# Shaping a nanobody against a Streptomyces carrier protein

The target is a carrier domain-containing protein from Streptomyces, or possibly one domain of it: MELTAIVADVLGIAPERVVDSARPGELENWDSVRHVHLIMRLEKQYGVSFDYAEMTRLTSVGDIRSALREKGADTGVARGGETGGRSGGESGAEPAARAENGNV

The starting binder is a 120-residue nanobody: QVQLQESGGGLVQPGGSLRLSCTASESKVFIINMGWYRQISGKERELVARIEGFINKTDYSDSVKGRFTITRDNTKNTVYLQMNSLKRGDTAVYYCNADFVLFHEEEDIWGQGTQVTVSS

Co-folded model of the target and the binder:
Amino acid sequence: MELTAIVADVLGIAPERVVDSARPGELENWDSVRHVHLIMRLEKQYGVSFDYAEMTRLTSVGDIRSALREKGADTGVARGGETGGRSGGESGAEPAARAENGNV
Amino acid sequence: QVQLQESGGGLVQPGGSLRLSCTASESKVFIINMGWYRQISGKERELVARIEGFINKTDYSDSVKGRFTITRDNTKNTVYLQMNSLKRGDTAVYYCNADFVLFHEEEDIWGQGTQVTVSS
């Protein structure tokens, strides 16, 4: 089963919406609950295991595809390329809260 | 079994700072989100701050916005609450709470609580 189809099924969206640049928190319905359910589904489907650190680095469909391929899984064909659109680290988004020394 | 280990409470003067920590002590834990609630004496437990496990999204009560900051260490299943500009009204028992998945079941768990006292 292709990765795109699995992601679409877990998120409850059309497969055409699942491009490699898609990210948790940006794509419709992709919150932390759905992210955990997605990871669990991928572990079952591909017979792989993710540790917590790996899970936190899965920041796009493209990242997921790359991680699965590293583990020897056949994920099918990517949509919209293999790398996701990302904000540069210094986009207008708030830096890590109190990034200017999170200590008081 | 999943357990939460809290630390960092104590006595501080008004205007001071404290940093709470909460660590989930289970090696196979899918943390959905974690956060802090507090119980001011004579009142119901209320949200203080909450952070998502896998996206950079936080939620704060209005009473703490701009003074408290929640962060996570993704390598240790740990969240921190930096509490700055503490006021006497912040005196409470602070409880860590985590929503997680273990053995394919969604569950939540509470810490035992840590006392924060703001007094001069």

The site includes a helical stretch of the target from Ser32 to Glu43, further helical residues at Tyr52, Met55 and Thr56, and loop residues such as Pro24 and Asp31. Nanobody numbering runs sequentially along the chain.

Every structure and outcome here is computed, and none is measured. The starting design, which has no reliable pose on the target, serves as the current lead when the trials begin.

## E106Q

What happens if the binder's CDR3 loses a negative charge at Glu106, which has no defined contacts so far?

The ranking hardly moves, and the swap is set aside. Gln106 finds no consistent partner on the target.

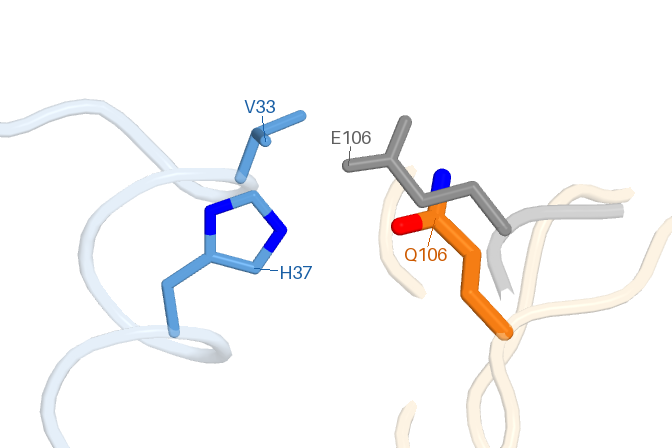
E106Q near target Val33 and His37, with the old side chain in gray, the new one in orange and the target's residues in blue. Only one of the repeated predictions is pictured each time, with dashes for its possible hydrogen bonds; the text counts only contacts that most of the models share.

## E52D

Binder Glu52, in CDR2, likewise has no defined contacts. Does it matter if this acid is one carbon shorter?

The design ranks higher and becomes the current lead. Asp52 rests against target Ser32 and hydrogen-bonds to both its side chain and its backbone, despite the like charge of target Asp31 nearby. The shorter side chain probably holds its carboxylate at the right distance for these bonds.

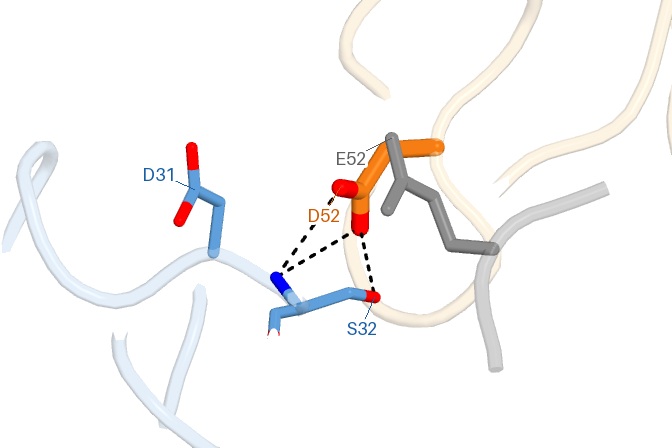
E52D with target Asp31 and Ser32.

## F54H

In CDR2, Phe54 lies against target Pro24, Ser32, His35 and Thr59, and its backbone hydrogen-bonds to Ser32. How does a smaller, more polar ring fare?

Predicted affinity rises, and His54 joins the current lead. It gives up that packing but hydrogen-bonds to target Ser32, while binder Ile32 loses its backbone bond to that serine. In CDR3, Val101 now meets target Met40, His104 bonds to Ser49, and Glu106 touches Val36. The benefit may therefore come from how the whole nanobody sits.

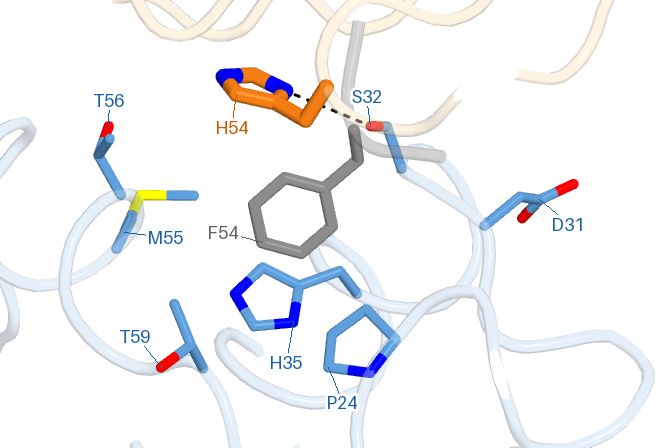
F54H among target residues including Pro24, Ser32, His35 and Thr59.

## I32D

The binder's Ile32, in CDR1, sits against target Ser32, Val33 and Val36. What does an aspartate do here?

It ranks far lower, with no dependable pose, so Ile32 stays. A charge beside the valines would likely shed water without finding a partner to compensate.

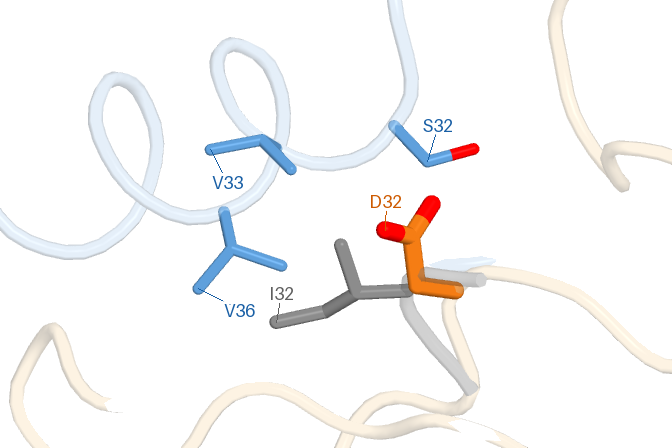
I32D with target Ser32, Val33 and Val36.

## V29A

Val29 of CDR1 only grazes target Tyr52. What comes of trimming it to alanine?

Predicted affinity is essentially unchanged, and the current lead stands. Ala29 grazes the same tyrosine, suggesting that valine's extra methyl groups contribute little. The bond from binder His104 to target Ser49 disappears at no evident cost.

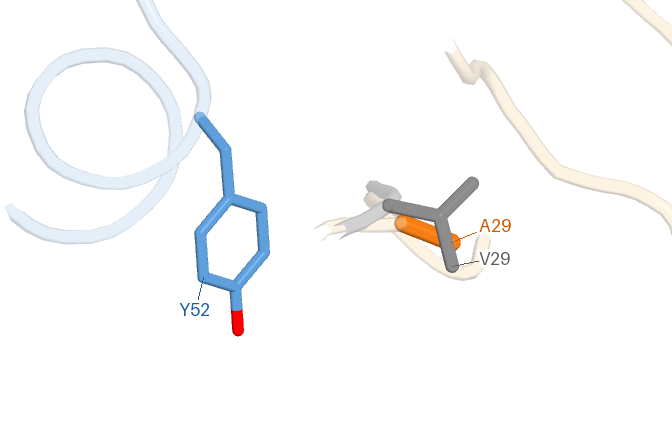
V29A beside target Tyr52.

## D52V

Binder Asp52 hydrogen-bonds to target Ser32 while sitting near the negative Asp31. How does an uncharged, branched valine compare?

Predicted affinity falls sharply and the pose becomes uncertain, so Asp52 is kept. Valine removes the like charge, but its side chain cannot form hydrogen bonds, which seem to matter much more.

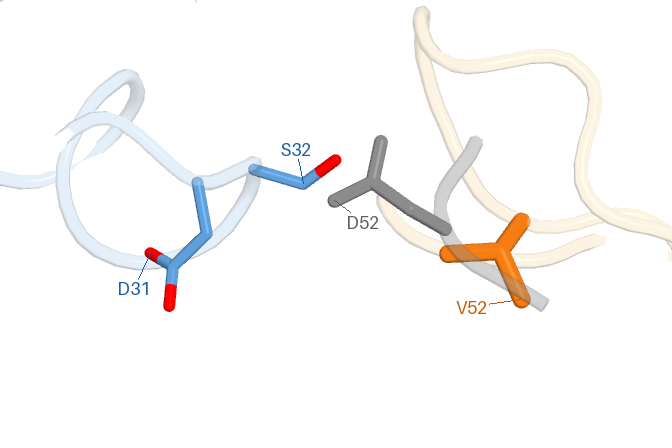
D52V with target Asp31 and Ser32.

## F30L

In CDR1, Phe30 nestles among target His35, Val36, Met55 and Thr56. What follows when leucine takes its place?

The variant ranks much lower and is dropped. The nanobody shifts, leaving Leu30 against target Val36 and Tyr52, while binder His104 and Glu106 lose their contacts with Ser49 and Val36. Hydrophobicity alone appears insufficient, and the broad, flat ring is probably needed to span this surface.

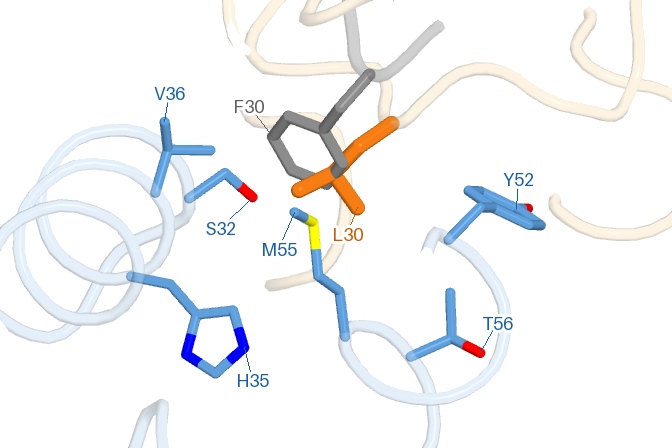
F30L among target residues including His35, Val36, Tyr52, Met55 and Thr56.

## E105A

Glu105 of CDR3 just brushes target Met40. Does cutting it back to alanine make a difference?

The two designs rank about level, and Glu105 remains. Alanine brushes Met40 too, so the acid seems to do little at the interface.

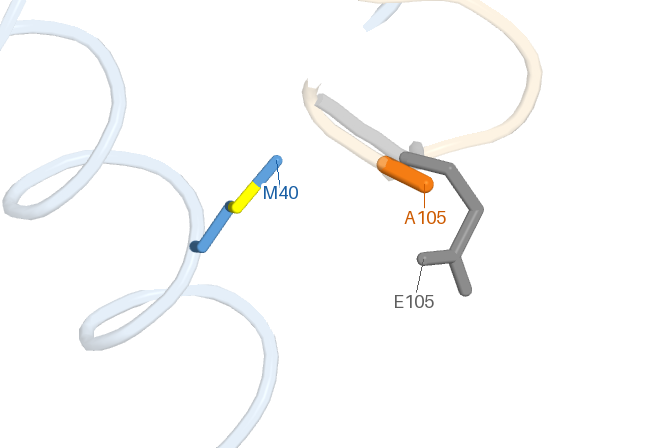
E105A beside target Met40.

## G53A

Gly53, between Asp52 and His54 in CDR2, makes slight contact with target Ser32. What does adding a methyl group do?

This design ranks higher and takes over as the current lead. The pose shifts, yet Ala53 still only skims Ser32, so its contacts do not explain the gain. Alanine allows fewer backbone conformations than glycine and may steady the loop.

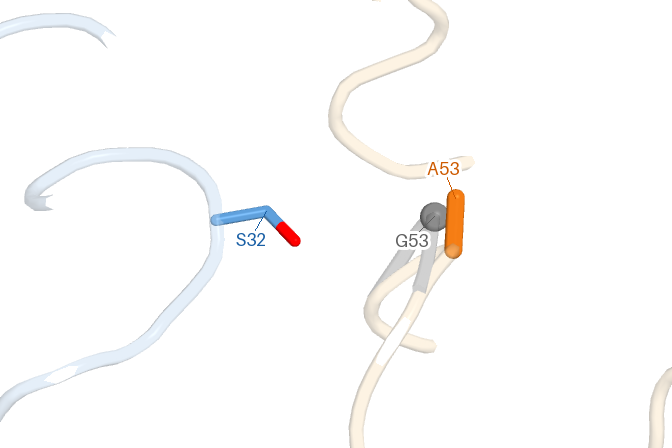
G53A beside target Ser32.

## K57D

The binder's Lys57, in CDR2, forms a salt bridge with target Asp31. What if its charge is reversed?

A steep fall in predicted affinity follows, with no reliable pose, and the lysine stays. The swap removes an attraction and probably adds repulsion where binder Asp52 already brings a negative charge close to Asp31.

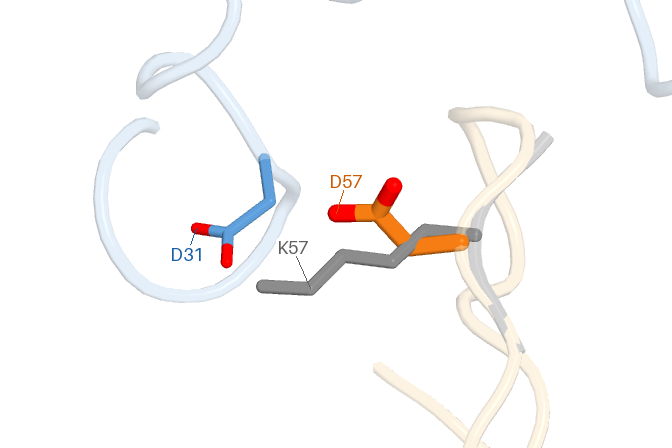
K57D near target Asp31, with the variant laid onto the earlier design's pose.

## V29I

Binder Val29 still makes only glancing contact with target Tyr52. How does the larger isoleucine perform?

The ranking holds about steady, and valine is retained. Ile29 gets no better purchase on the tyrosine, although binder Val101 gains contact with target Met55. Since alanine was also neutral, position 29 looks peripheral.

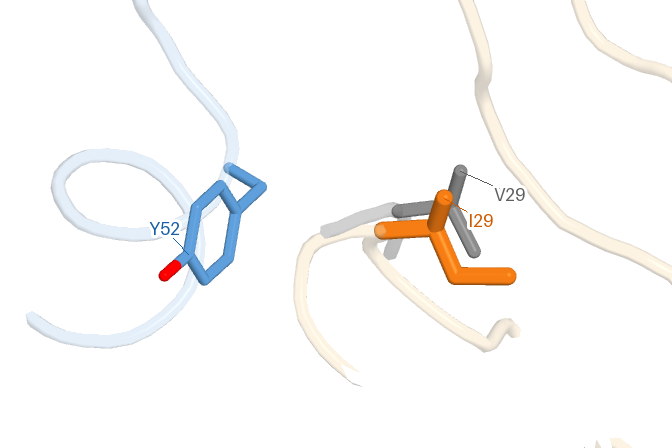
V29I beside target Tyr52.

## H54L

In the current lead's pose, binder His54 lightly touches target Ser32, Gly102 and Asn103. What does a hydrophobic leucine bring?

It ranks lower, leaving His54 in place. Leu54 packs against target Pro24, Ser32 and His35, and both it and binder Ile32 make backbone hydrogen bonds to Ser32, much as happened with Phe54. But the pose shifts, and binder Lys57 loses its salt bridge to target Asp31. Both hydrophobic residues may draw CDR2 into a local fit that suits the rest of the interface less well.

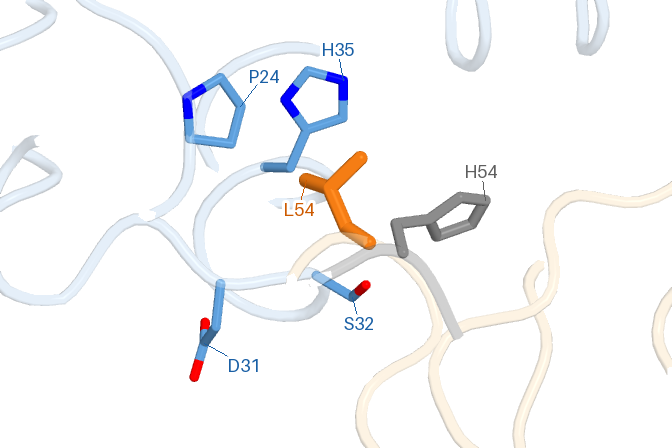
H54L with target Pro24, Asp31, Ser32 and His35.

## H104R

His104 of CDR3 now hydrogen-bonds to target Glu43. What happens with a longer, positively charged arginine?

Predicted affinity falls, and the swap is not carried forward. Arg104 lies against Glu43 without forming a hydrogen bond or salt bridge. Opposite charges also need suitable geometry, and histidine's shorter reach probably fits this gap better.

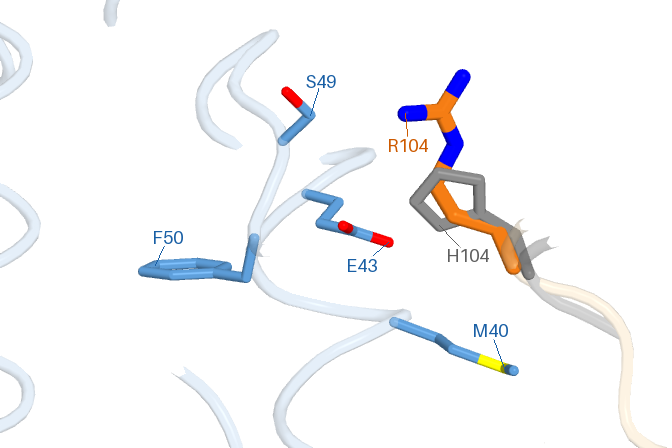
H104R with target Met40, Glu43, Ser49 and Phe50.

## V101L

Val101 in CDR3 tucks against target Val36 and Met40. What is the effect of leucine, one carbon larger?

The design ranks far lower, so Val101 stays. In a shifted pose, Leu101 contacts target Val36 and Met55, leaves Met40, and makes a backbone hydrogen bond to Tyr52. Meanwhile binder Lys28 parts from target Tyr52, and binder Phe30 from Thr56. The extra bulk seems to lever CDR1 out of position.

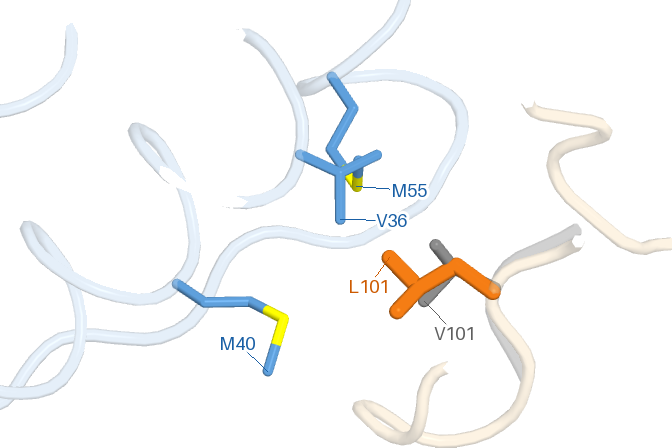
V101L with target Val36, Met40 and Met55.

## D52N

Binder Asp52 keeps its hydrogen bonds to target Ser32, close to Asp31. How does asparagine, nearly the same shape but neutral, compare?

Predicted affinity falls heavily, no trustworthy pose emerges, and aspartate is retained. With glutamate and valine also ranking below it, the position appears to need both short reach and a carboxylate, whose charged oxygens accept hydrogen bonds more strongly than an amide does.

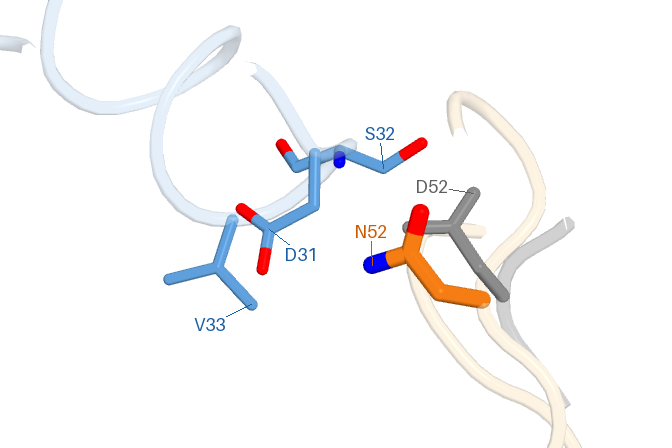
D52N near target Asp31, Ser32 and Val33, with the variant laid onto the earlier design's pose.

## N56V

Asn56 of CDR2 has only a faint contact with target Val104. What does valine do in this spot?

The variant ranks much lower, lacks a reliable pose and is discarded. So slight a contact cannot account for this. Asparagine readily adopts turn conformations that valine resists, so the loop's shape may be at stake.

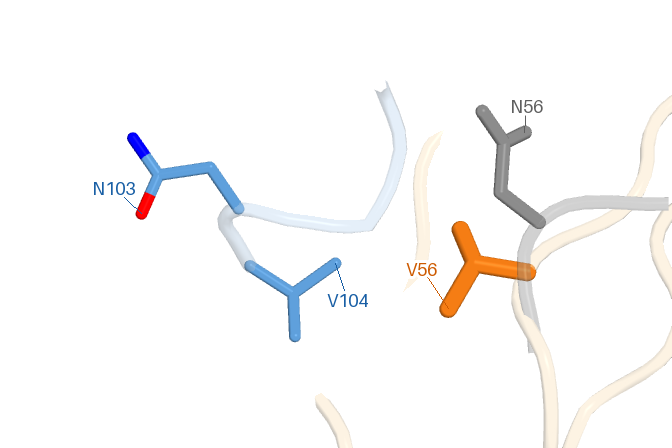
N56V near target Asn103 and Val104.

## What this target wants from a binder

The best design carries E52D/G53A/F54H, all in CDR2: QVQLQESGGGLVQPGGSLRLSCTASESKVFIINMGWYRQISGKERELVARIDAHINKTDYSDSVKGRFTITRDNTKNTVYLQMNSLKRGDTAVYYCNADFVLFHEEEDIWGQGTQVTVSS

It ranks far higher than the start, though its predicted interface is only moderately confident.

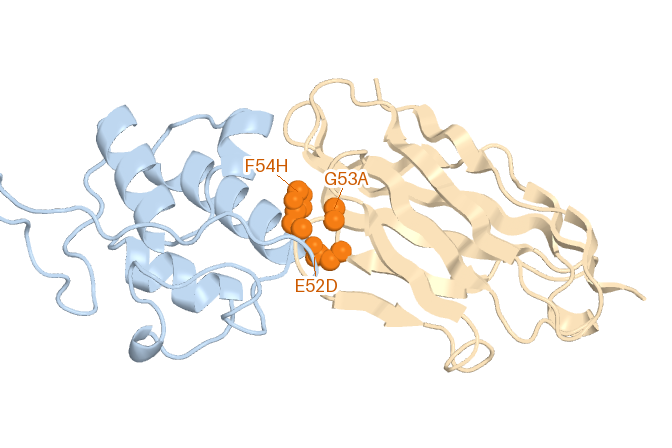
The whole final complex, with the target in pale blue, the binder in pale orange and the side chains that differ from the start as orange spheres.

Around target Asp31 and Ser32, the predictions favor precise polar chemistry: binder Asp52 to hydrogen-bond with the serine and Lys57 to pair with the aspartate. Nearby they prefer alanine to glycine at binder position 53, histidine to phenylalanine or leucine at 54, and asparagine to valine at 56. Binder Ile55, never varied, packs against target Pro24, Gly25 and Asp31.

On the helical surface around target Val36, they favor well-fitted hydrophobic side chains: the binder's aromatic Phe30, branched Ile32 and compact Val101. Binder His104 adds a hydrogen bond to target Glu43. Binder Lys28 rests on target Tyr52, and Glu106 touches Val36 and bonds to His37, but neither was varied in this pose. Binder positions 29 and 105 tolerate the swaps tried.

The predictions argue against an acid at binder position 32 or 57, a neutral or longer side chain at 52, a smaller residue at 30, extra bulk at 101 and arginine at 104. They also warn against judging a swap by its own contacts, since closer packing in one place can cost interactions elsewhere.